The target is a plasmid stabilization protein from Verrucomicrobiaceae: MLPAVFHQEAIQELEEAVVWYAERSPRVAARFQEAIEAGVRSAQEHPERHAFLRQTGKRAVRLDRYPYLIVYEQHPGHIWINAIAHEKRHPDYWLGREL

The starting binder is a nanobody, numbered sequentially along its chain: QVQLVESGGGLVQAGGSLRLSCAASGIIFSTILTGWYRQAPGKERELVAGITSIKGRTYYADSVKGRFTISRDNAKNTVYLQMNSLKPEDTAVYYCAALSYGGILRTYWGQGTQVTVSS

Structure prediction before any mutation:
């Protein structure tokens, strides 16, 4: 299992999403957090398994029950989490993130 | 080695107050999402309160809003839950939790502290 390294803005996006869900339903926020954990673990265990997004050299895990993508890159020895992105947002805002 | 150690639980009369503490070691609190959960016998563990790492935003279960306050002290690597106006329905084991963003993304749990609210 490869270690994961989060871009600071991806952490902010994850936390903003958790708060958004928690303000509506704390139970849903807890389940969203669990879904993120599982999605990141899947990328750590099988980094080549997930499809490339827009031929950017970046892959994404799509969450089943939430409109979010975990955007990552595989590097030797680790994965880089570029974004926790709402699927309706245009990817331009995170394409230039470098770790 | 990540460790979360809760303290401050106990027996209290309805209407009373308790303050729970969760001291963390092996992790930098300024880079984790922390919260309190509780589990009463025969029930699922439920989120009580959370506080974010970057902006310190707080959120609460509806059943505790206005009565409980979560806070953190990054210098002490400690998160707190101030519980006021306690009710018998608040009786549960309370767990501190921390979602770590480094290495393996994982939620760490403390061992829990019993809170019992008597009528």
């Amino acid at each position: 299992m490869l270690p994961a390294v989060f871009h600071q803005e991806a952490i902010q996006e994850l936390e903003e999403a958790v708060v958004w869900y928690a303000e509506r339903s704390p139970r849903v926020a807890a389940r969203f957090q669990e879904a993120i954990e599982a999605g990141v673990r899947s990328a750590q265990e099988h980094p080549e398994r997930h499809a490339f997004l827009r031929q950017t050299g970046k892959r994404a895990v799509r969450l089943d029950r939430y409109p979010y993508l975990i955007v990552y890159e595989q590097h030797p020895g680790h994965i880089w989490i570029n974004a926790i992105a709402h699927e309706k947002r245009h990817p331009d805002y995170w394409l230039g993130r470098e770790l | 080695q990540v460790q979360l150690v809760e303290s401050g639980g106990g027996l209290v009369q309805a209407g009373g107050s308790l303050r729970l503490s969760c001291a963390a070691s092996g992790i930098i609190f300024s880079t984790i999402l922390t919260g309190w959960y509780r589990q009463a016998p025969g029930k699922e563990r439920e989120l009580v309160a959370g506080i974010t790492s970057i902006k310190g935003r707080t959120y609460y279960a509806d059943s505790v809003k206005g009565r409980f306050t979560i806070s953190r002290d990054n210098a002490k690597n400690t998160v707190y839950l101030q519980m006021n106006s306690l009710k018998p329905e608040d009786t549960a084991v309370y767990y501190c939790a921390a979602l770590s963003y480094g290495g393996i993304l994982r939620t760490y749990w403390g061992q829990g502290t019993q809170v019992t609210v008597s009528s």

Every structure here is a computed model, and every binding outcome is a prediction rather than a measurement.

Should we worry that Ser53Val might wreck binding? Ser53, in the binder's CDR2 loop, hydrogen-bonds to the target's Glu15 through both backbone and side chain. Yes, binding is predicted to worsen sharply. Valine keeps only the backbone bond, and the binder's Tyr101 slips off target Leu14 and Glu15. A purely greasy side chain probably sits poorly beside the charged glutamate.

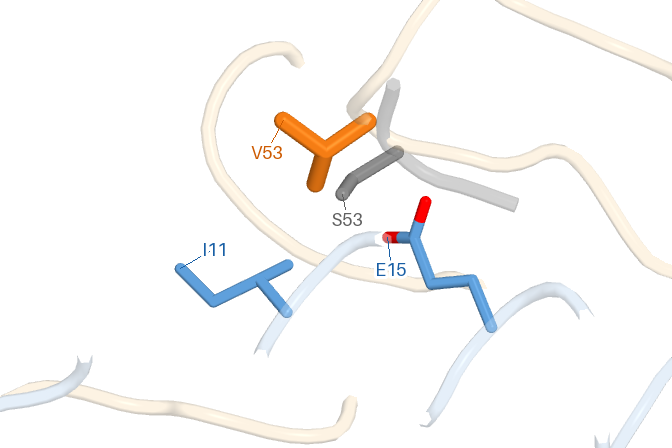
Ser53Val near target Ile11 and Glu15, with the old side chain gray, the new one orange and target residues blue. Here and below, any dashes link polar atoms that lie close in one sampled model; the discussion ignores those that don't recur across predictions.

If Arg57Pro + Tyr59Phe were made, would binding suffer? In CDR2, Arg57 lies against target Val19 and forms a salt bridge with Glu23, while Tyr59 covers Val18, Val19 and Ala22 on the same helix. Yes, predicted binding suffers badly. Pro57 makes no lasting contact and Phe59 loses Val18. Proline may strain the backbone, or the tyrosine hydroxyl may be missed; this step cannot separate the two.

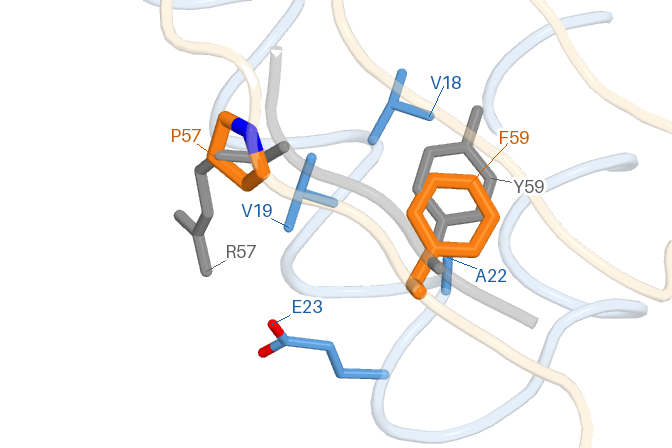
Arg57Pro + Tyr59Phe, with target Val18, Val19, Ala22 and Glu23.

Would Tyr59Leu + Tyr101Phe + Gly103Leu hurt the binder's grip? Tyr59 covers the patch just described. In CDR3, Tyr101 touches target Ile11 and Leu14 and hydrogen-bonds to Glu15, while Gly103 bonds through its backbone to target Ala4 and Gln44. Yes, it is predicted to hurt. Leu59 loses Val18, and Phe101 shifts to Phe6 and Ile11. Leu103 reaches Met1 and Pro3 but gives up the Ala4 bond, which may depend on glycine's flexibility.

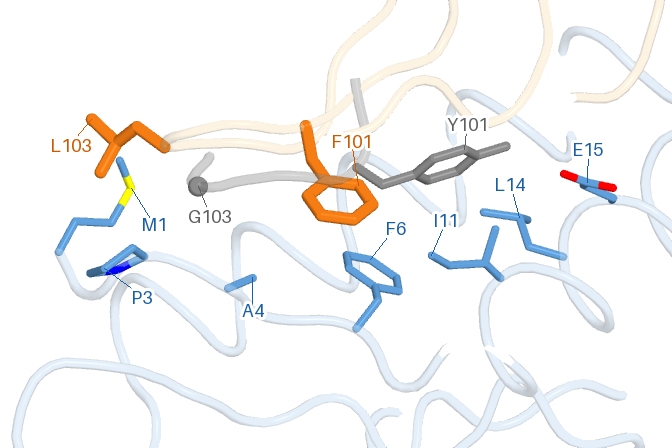
Tyr101Phe + Gly103Leu, with target Pro3, Ala4, Phe6, Ile11 and Glu15.

Does Tyr101His, replacing that same ring against target Ile11, Leu14 and Glu15, leave binding intact? Yes, and the model says it improves it, so this design becomes the incumbent, the best so far. His101 rests on target Phe6 and Ile11, the binder's Ile32 settles against Ile11, Leu14 and Glu15, and Ser53 loses its side-chain bond. The smaller ring may fit more easily, but similar shifts accompanied the previous step, so contacts alone do not explain the gain.

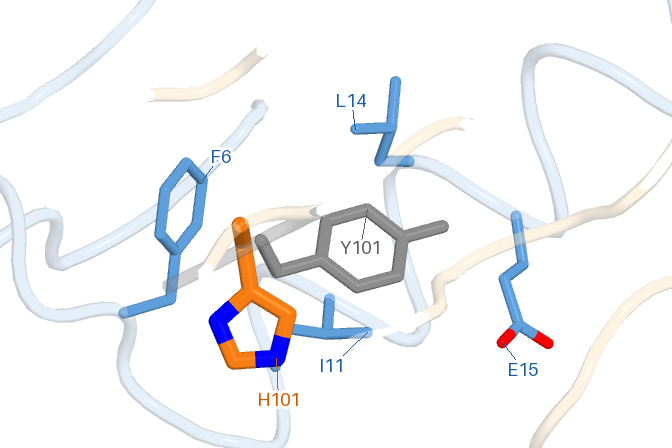
Tyr101His, with target Phe6, Ile11, Leu14 and Glu15.

Is the incumbent improved by Tyr59Trp + Leu99Arg? Tyr59 sits on the target's patch around Val19, and Leu99, in CDR3, lies against target Gln33 and Glu37. It appears not; predicted binding falls steeply. The model cannot place the binder with confidence, so there are no new contacts to read. Either larger side chain could be crowding the interface.

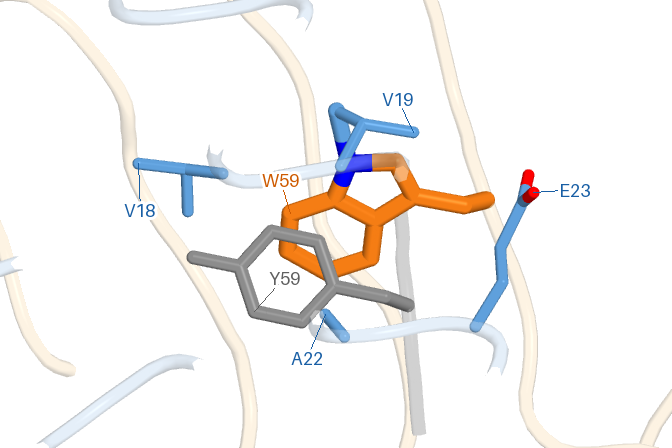
Tyr59Trp, with target Val18, Val19, Ala22 and Glu23.

Does Leu99Tyr + Thr107Leu make the binder bind better? Leu99 leans on target Gln33 and Glu37, and Thr107, also in CDR3, hydrogen-bonds to both. No, it is predicted to bind far worse. Tyr99 keeps only Gln33, and Leu107 hardly reaches either residue. Leucine has no hydroxyl to offer these polar partners, which likely contributes.

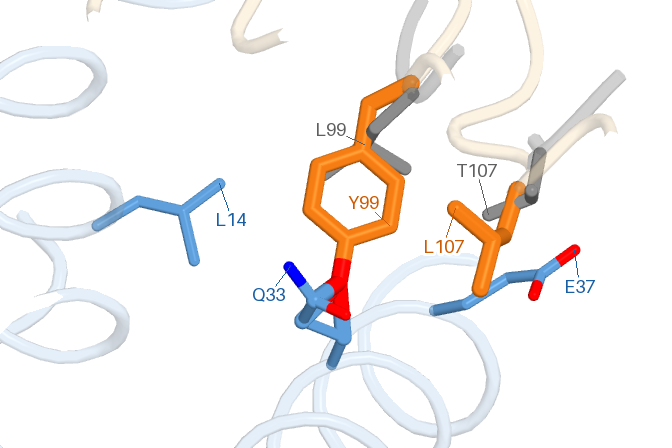
Leu99Tyr + Thr107Leu, with target Leu14, Gln33 and Glu37.

Is there reason to fear Leu33Met + Thr107Met? The binder's Leu33, in CDR1, touches target Val18, and Thr107 makes the hydrogen bonds just described. Yes, binding is expected to weaken greatly. Met33 keeps Val18 and adds Glu15, but Met107 retains only a backbone bond to Glu37. Suspicion again falls on the lost hydroxyl, though neither change is tested alone.

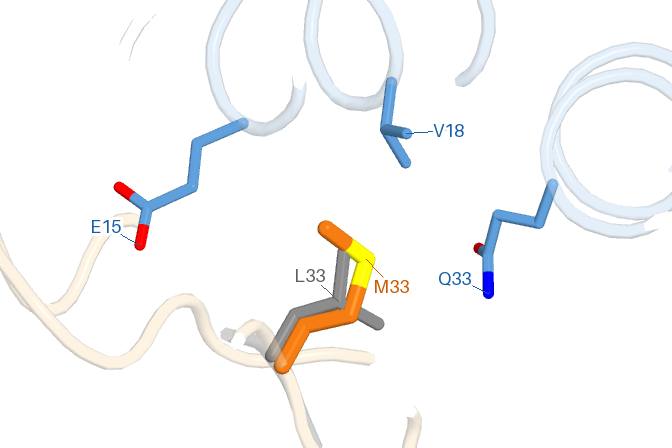
Leu33Met, with target Glu15, Val18 and Gln33.

Would binding suffer under Phe29Asp + Ile54Thr? Phe29, in CDR1, has no stable contact with the target. Ile54, in CDR2, touches target Ile11, Gln12 and Glu15, and bonds to Glu15 through its backbone. No, predicted binding actually improves, and the incumbent takes on both changes. Thr54 trades some packing for a side-chain hydrogen bond to Glu15, while the binder's Thr52 loses one. Asp29 still makes no lasting contact. The new bond is a tempting explanation, but the pair shares the credit.

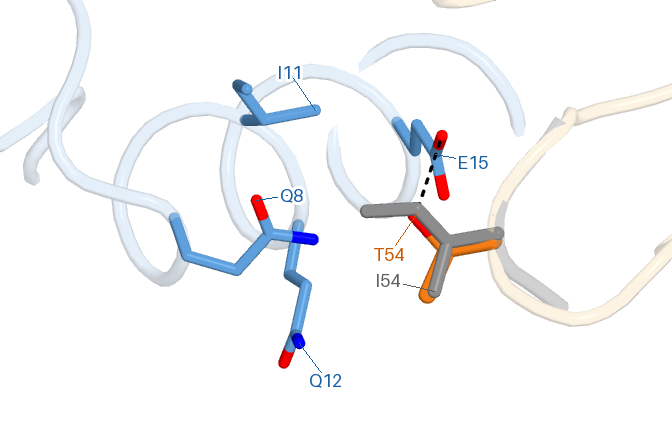
Ile54Thr, with target Gln8, Ile11, Gln12 and Glu15.

Would Tyr59Phe + Leu99Met + Leu105Trp hurt how the binder sticks? Tyr59 now touches target Val19 and Ala22, Leu99 touches Gln33 and Glu37, and CDR3's Leu105 nestles among Phe6, Ile36, Glu37 and Val40. Yes, the predicted damage is large. Phe59 adds Val18 and Trp105 adds Leu14, but Met99 loses Glu37, and the binder's Leu33 and Ile104 let go of their partners. The bulky tryptophan may displace its neighbors, though any of the three could be responsible.

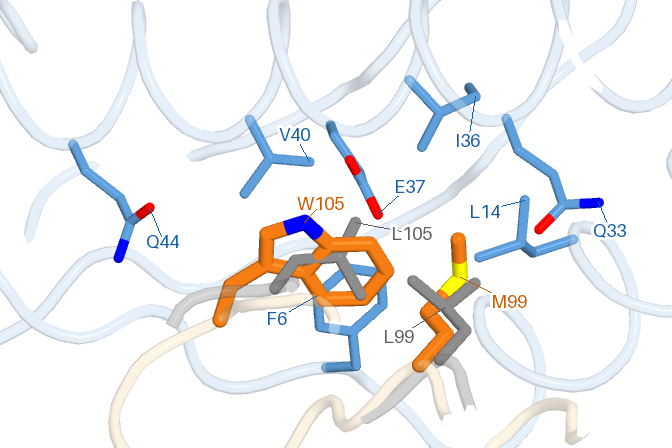
Leu99Met + Leu105Trp, with target Phe6, Leu14, Gln33, Ile36, Glu37 and Val40.

Does Ser53Thr leave binding intact? In the incumbent, Ser53 holds target Glu15 through its backbone alone. Yes, predicted binding is essentially untouched, and with no gain the serine stays. Thr53 only grazes Glu15. Threonine is shaped much like valine, so its milder outcome suggests that polarity matters here, although the surrounding design has also changed.

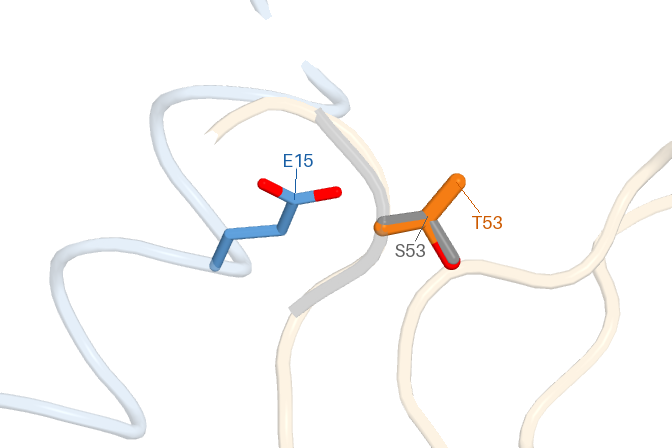
Ser53Thr beside target Glu15.

Is the binder improved by Arg57Ser + Leu99Gly + Gly103Ile? Arg57 meets target Val19 and Glu23, Leu99 meets Gln33 and Glu37, and Gly103 bonds to Ala4 and Gln44. It appears not; modeled binding is much worse. Ser57 and Gly99 lose steady contact, while Ile103 touches Pro3 and keeps the Gln44 bond. As with leucine at 103, the Ala4 bond disappears, suggesting that a bulky side chain disrupts backbone pairing with the target's strand.

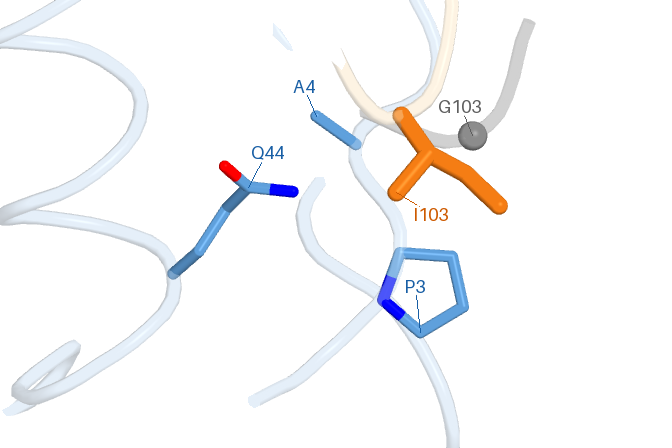
Gly103Ile, with target Pro3, Ala4 and Gln44.

Does Ile28Thr + Leu33Asn + Ile104Val make the binder hold on better? Ile28, in CDR1, has no lasting target contact, Leu33 touches target Val18, and Ile104, in CDR3, touches Met1. Yes, predicted binding goes up, and all three changes join the incumbent. The binder's Asn33 leaves Val18 and hydrogen-bonds to the target's Gln33. Thr28 remains out of contact, and Val104 merely brushes Met1 and Gln44. Pairing two amides plausibly helps, but its contribution is not isolated.

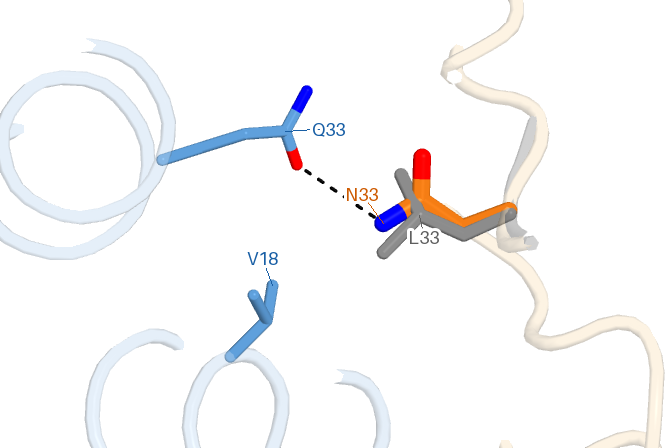
Leu33Asn, with target Val18 and Gln33.

Should we be wary of Tyr59Gln, at the ring that covers target Val19 and Ala22? Yes, binding is predicted to worsen greatly. Gln59 keeps only Ala22, and the binder's Ser53 loses its backbone bond to target Glu15. This change comes alone, so the lesson is clearer: a flexible polar side chain seems a poor substitute for tyrosine on this hydrophobic patch.

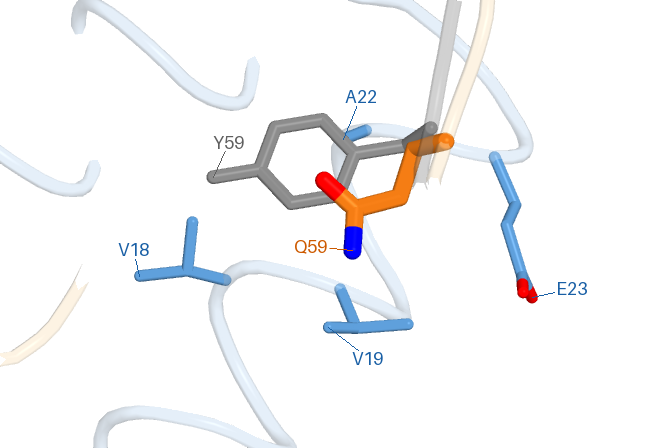
Tyr59Gln, with target Val18, Val19, Ala22 and Glu23.

If Arg57Ser + His101Tyr + Gly102Phe were made, would binding suffer? Arg57 meets target Val19 and Glu23, His101 rests on Phe6 and Ile11, and CDR3's Gly102 has no steady partner. No, it is predicted to hold about level, and the incumbent stands. Ser57 loses the salt bridge, Tyr101 keeps histidine's partners, and Phe102 finds none, while the binder's Ile32 regains target Ile11 and Leu14. The salt bridge may therefore be dispensable, unless the other changes compensate.

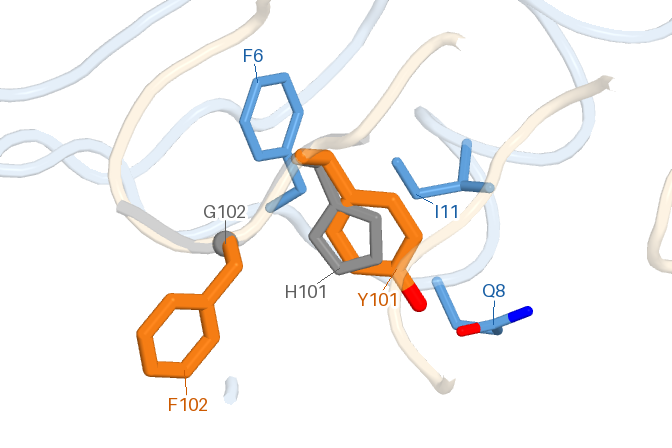
His101Tyr + Gly102Phe, with target Phe6, Gln8 and Ile11.

Would Ser53Tyr + Leu99Lys hurt binding? Ser53 has its backbone bond to target Glu15, and Leu99 lies against Gln33 and Glu37. Yes, it is predicted to hurt a great deal. Tyr53 keeps the backbone bond, and Lys99 even forms a salt bridge with Glu37. However, the binder's Asn33 and Thr107 both lose their bonds to target Gln33, and Leu105 leaves Phe6. The new charge pair may cost more in disturbed neighbors than it earns, though tyrosine's bulk could also be at fault.

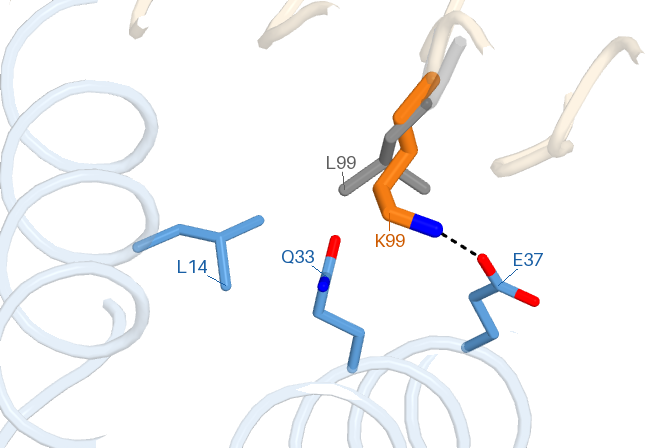
Leu99Lys, with target Leu14, Gln33 and Glu37.

Does Leu105Phe, at the side chain tucked among target Phe6, Ile36, Glu37 and Val40, leave binding intact? Yes, the prediction hardly moves, and leucine is retained. Phe105 keeps all four partners and adds Leu14, but the binder's Gly103 loses both backbone bonds. Extra packing and lost hydrogen bonds may roughly cancel.

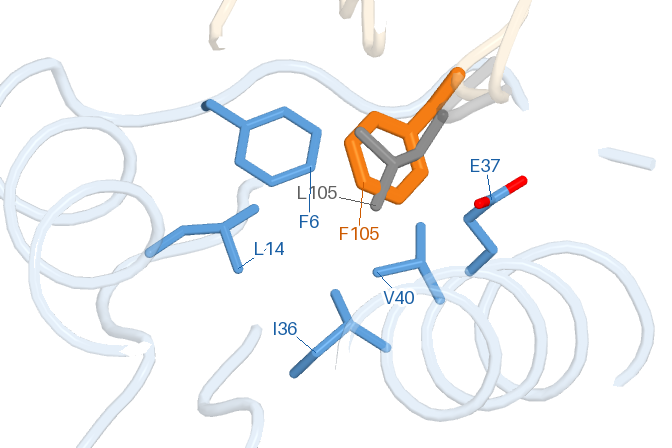
Leu105Phe, with target Phe6, Leu14, Ile36, Glu37 and Val40.

Is the incumbent improved by Thr54Ile? Thr54 touches target Gln12 and bonds to Glu15 through backbone and side chain. It appears not; predicted binding is about the same, so threonine stays. Ile54 replaces the side-chain bond with packing, and the binder's Thr52 resumes bonding to Glu15. This reversal suggests that the earlier gain owed something to Phe29Asp, or that later changes have made Thr54 unnecessary.

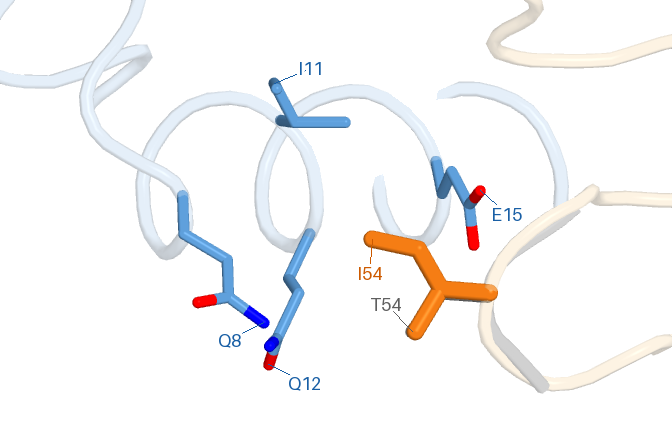
Thr54Ile, with target Gln8, Ile11, Gln12 and Glu15.

Does Thr54Tyr, at that same contact with target Gln12 and Glu15, make the binder bind better? No, modeled binding stays about the same, and the incumbent remains. Tyr54 keeps Gln12 and the backbone bond, while the binder's Thr52 again supplies a hydrogen bond to Glu15. The position seems tolerant, probably because the backbone bond survives and a neighbor can stand in for the hydroxyl.

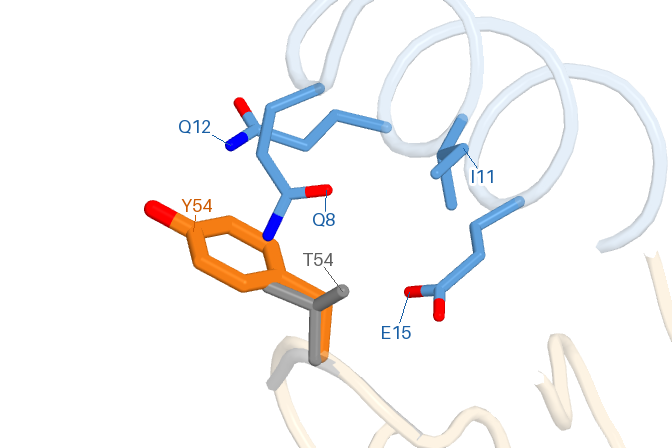
Thr54Tyr, with target Gln8, Ile11, Gln12 and Glu15.

The best design overall carries Ile28Thr + Phe29Asp + Leu33Asn + Ile54Thr + Tyr101His + Ile104Val. It has a confidently modeled interface and is predicted to bind far better than the start: QVQLVESGGGLVQAGGSLRLSCAASGITDSTINTGWYRQAPGKERELVAGITSTKGRTYYADSVKGRFTISRDNAKNTVYLQMNSLKPEDTAVYYCAALSHGGVLRTYWGQGTQVTVSS

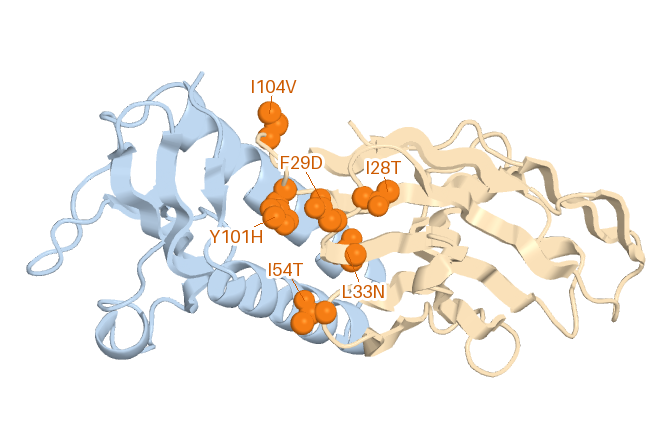
The final complex, with the target pale blue, the binder pale orange and side chains that differ from the start as orange spheres.

The predictions favor a binder that covers the target's hydrophobic patches and gives its polar residues hydrogen-bond partners. That means tyrosine at binder position 59 over target Val19 and Ala22, leucine or phenylalanine at 105 among Phe6, Ile36 and Val40, and a ring at 101, with histidine best supported, against Phe6 and Ile11. Target Glu15 suits a small hydroxyl-bearing residue at 53 and a backbone bond from 54, where several side chains serve. Target Gln33 and Glu37 are best met by Leu99 and Thr107, with the binder's Asn33 bonding to Gln33, while Gly103 pairs with the strand at target Ala4.

The predictions argue against valine at 53 and glutamine at 59. Every design that replaces Tyr59, Leu99, Gly103 or Thr107 is also predicted to bind worse, although for the last three the evidence comes only from combined changes. Above all, they discourage adding bulk or a salt bridge at the expense of the contacts around it.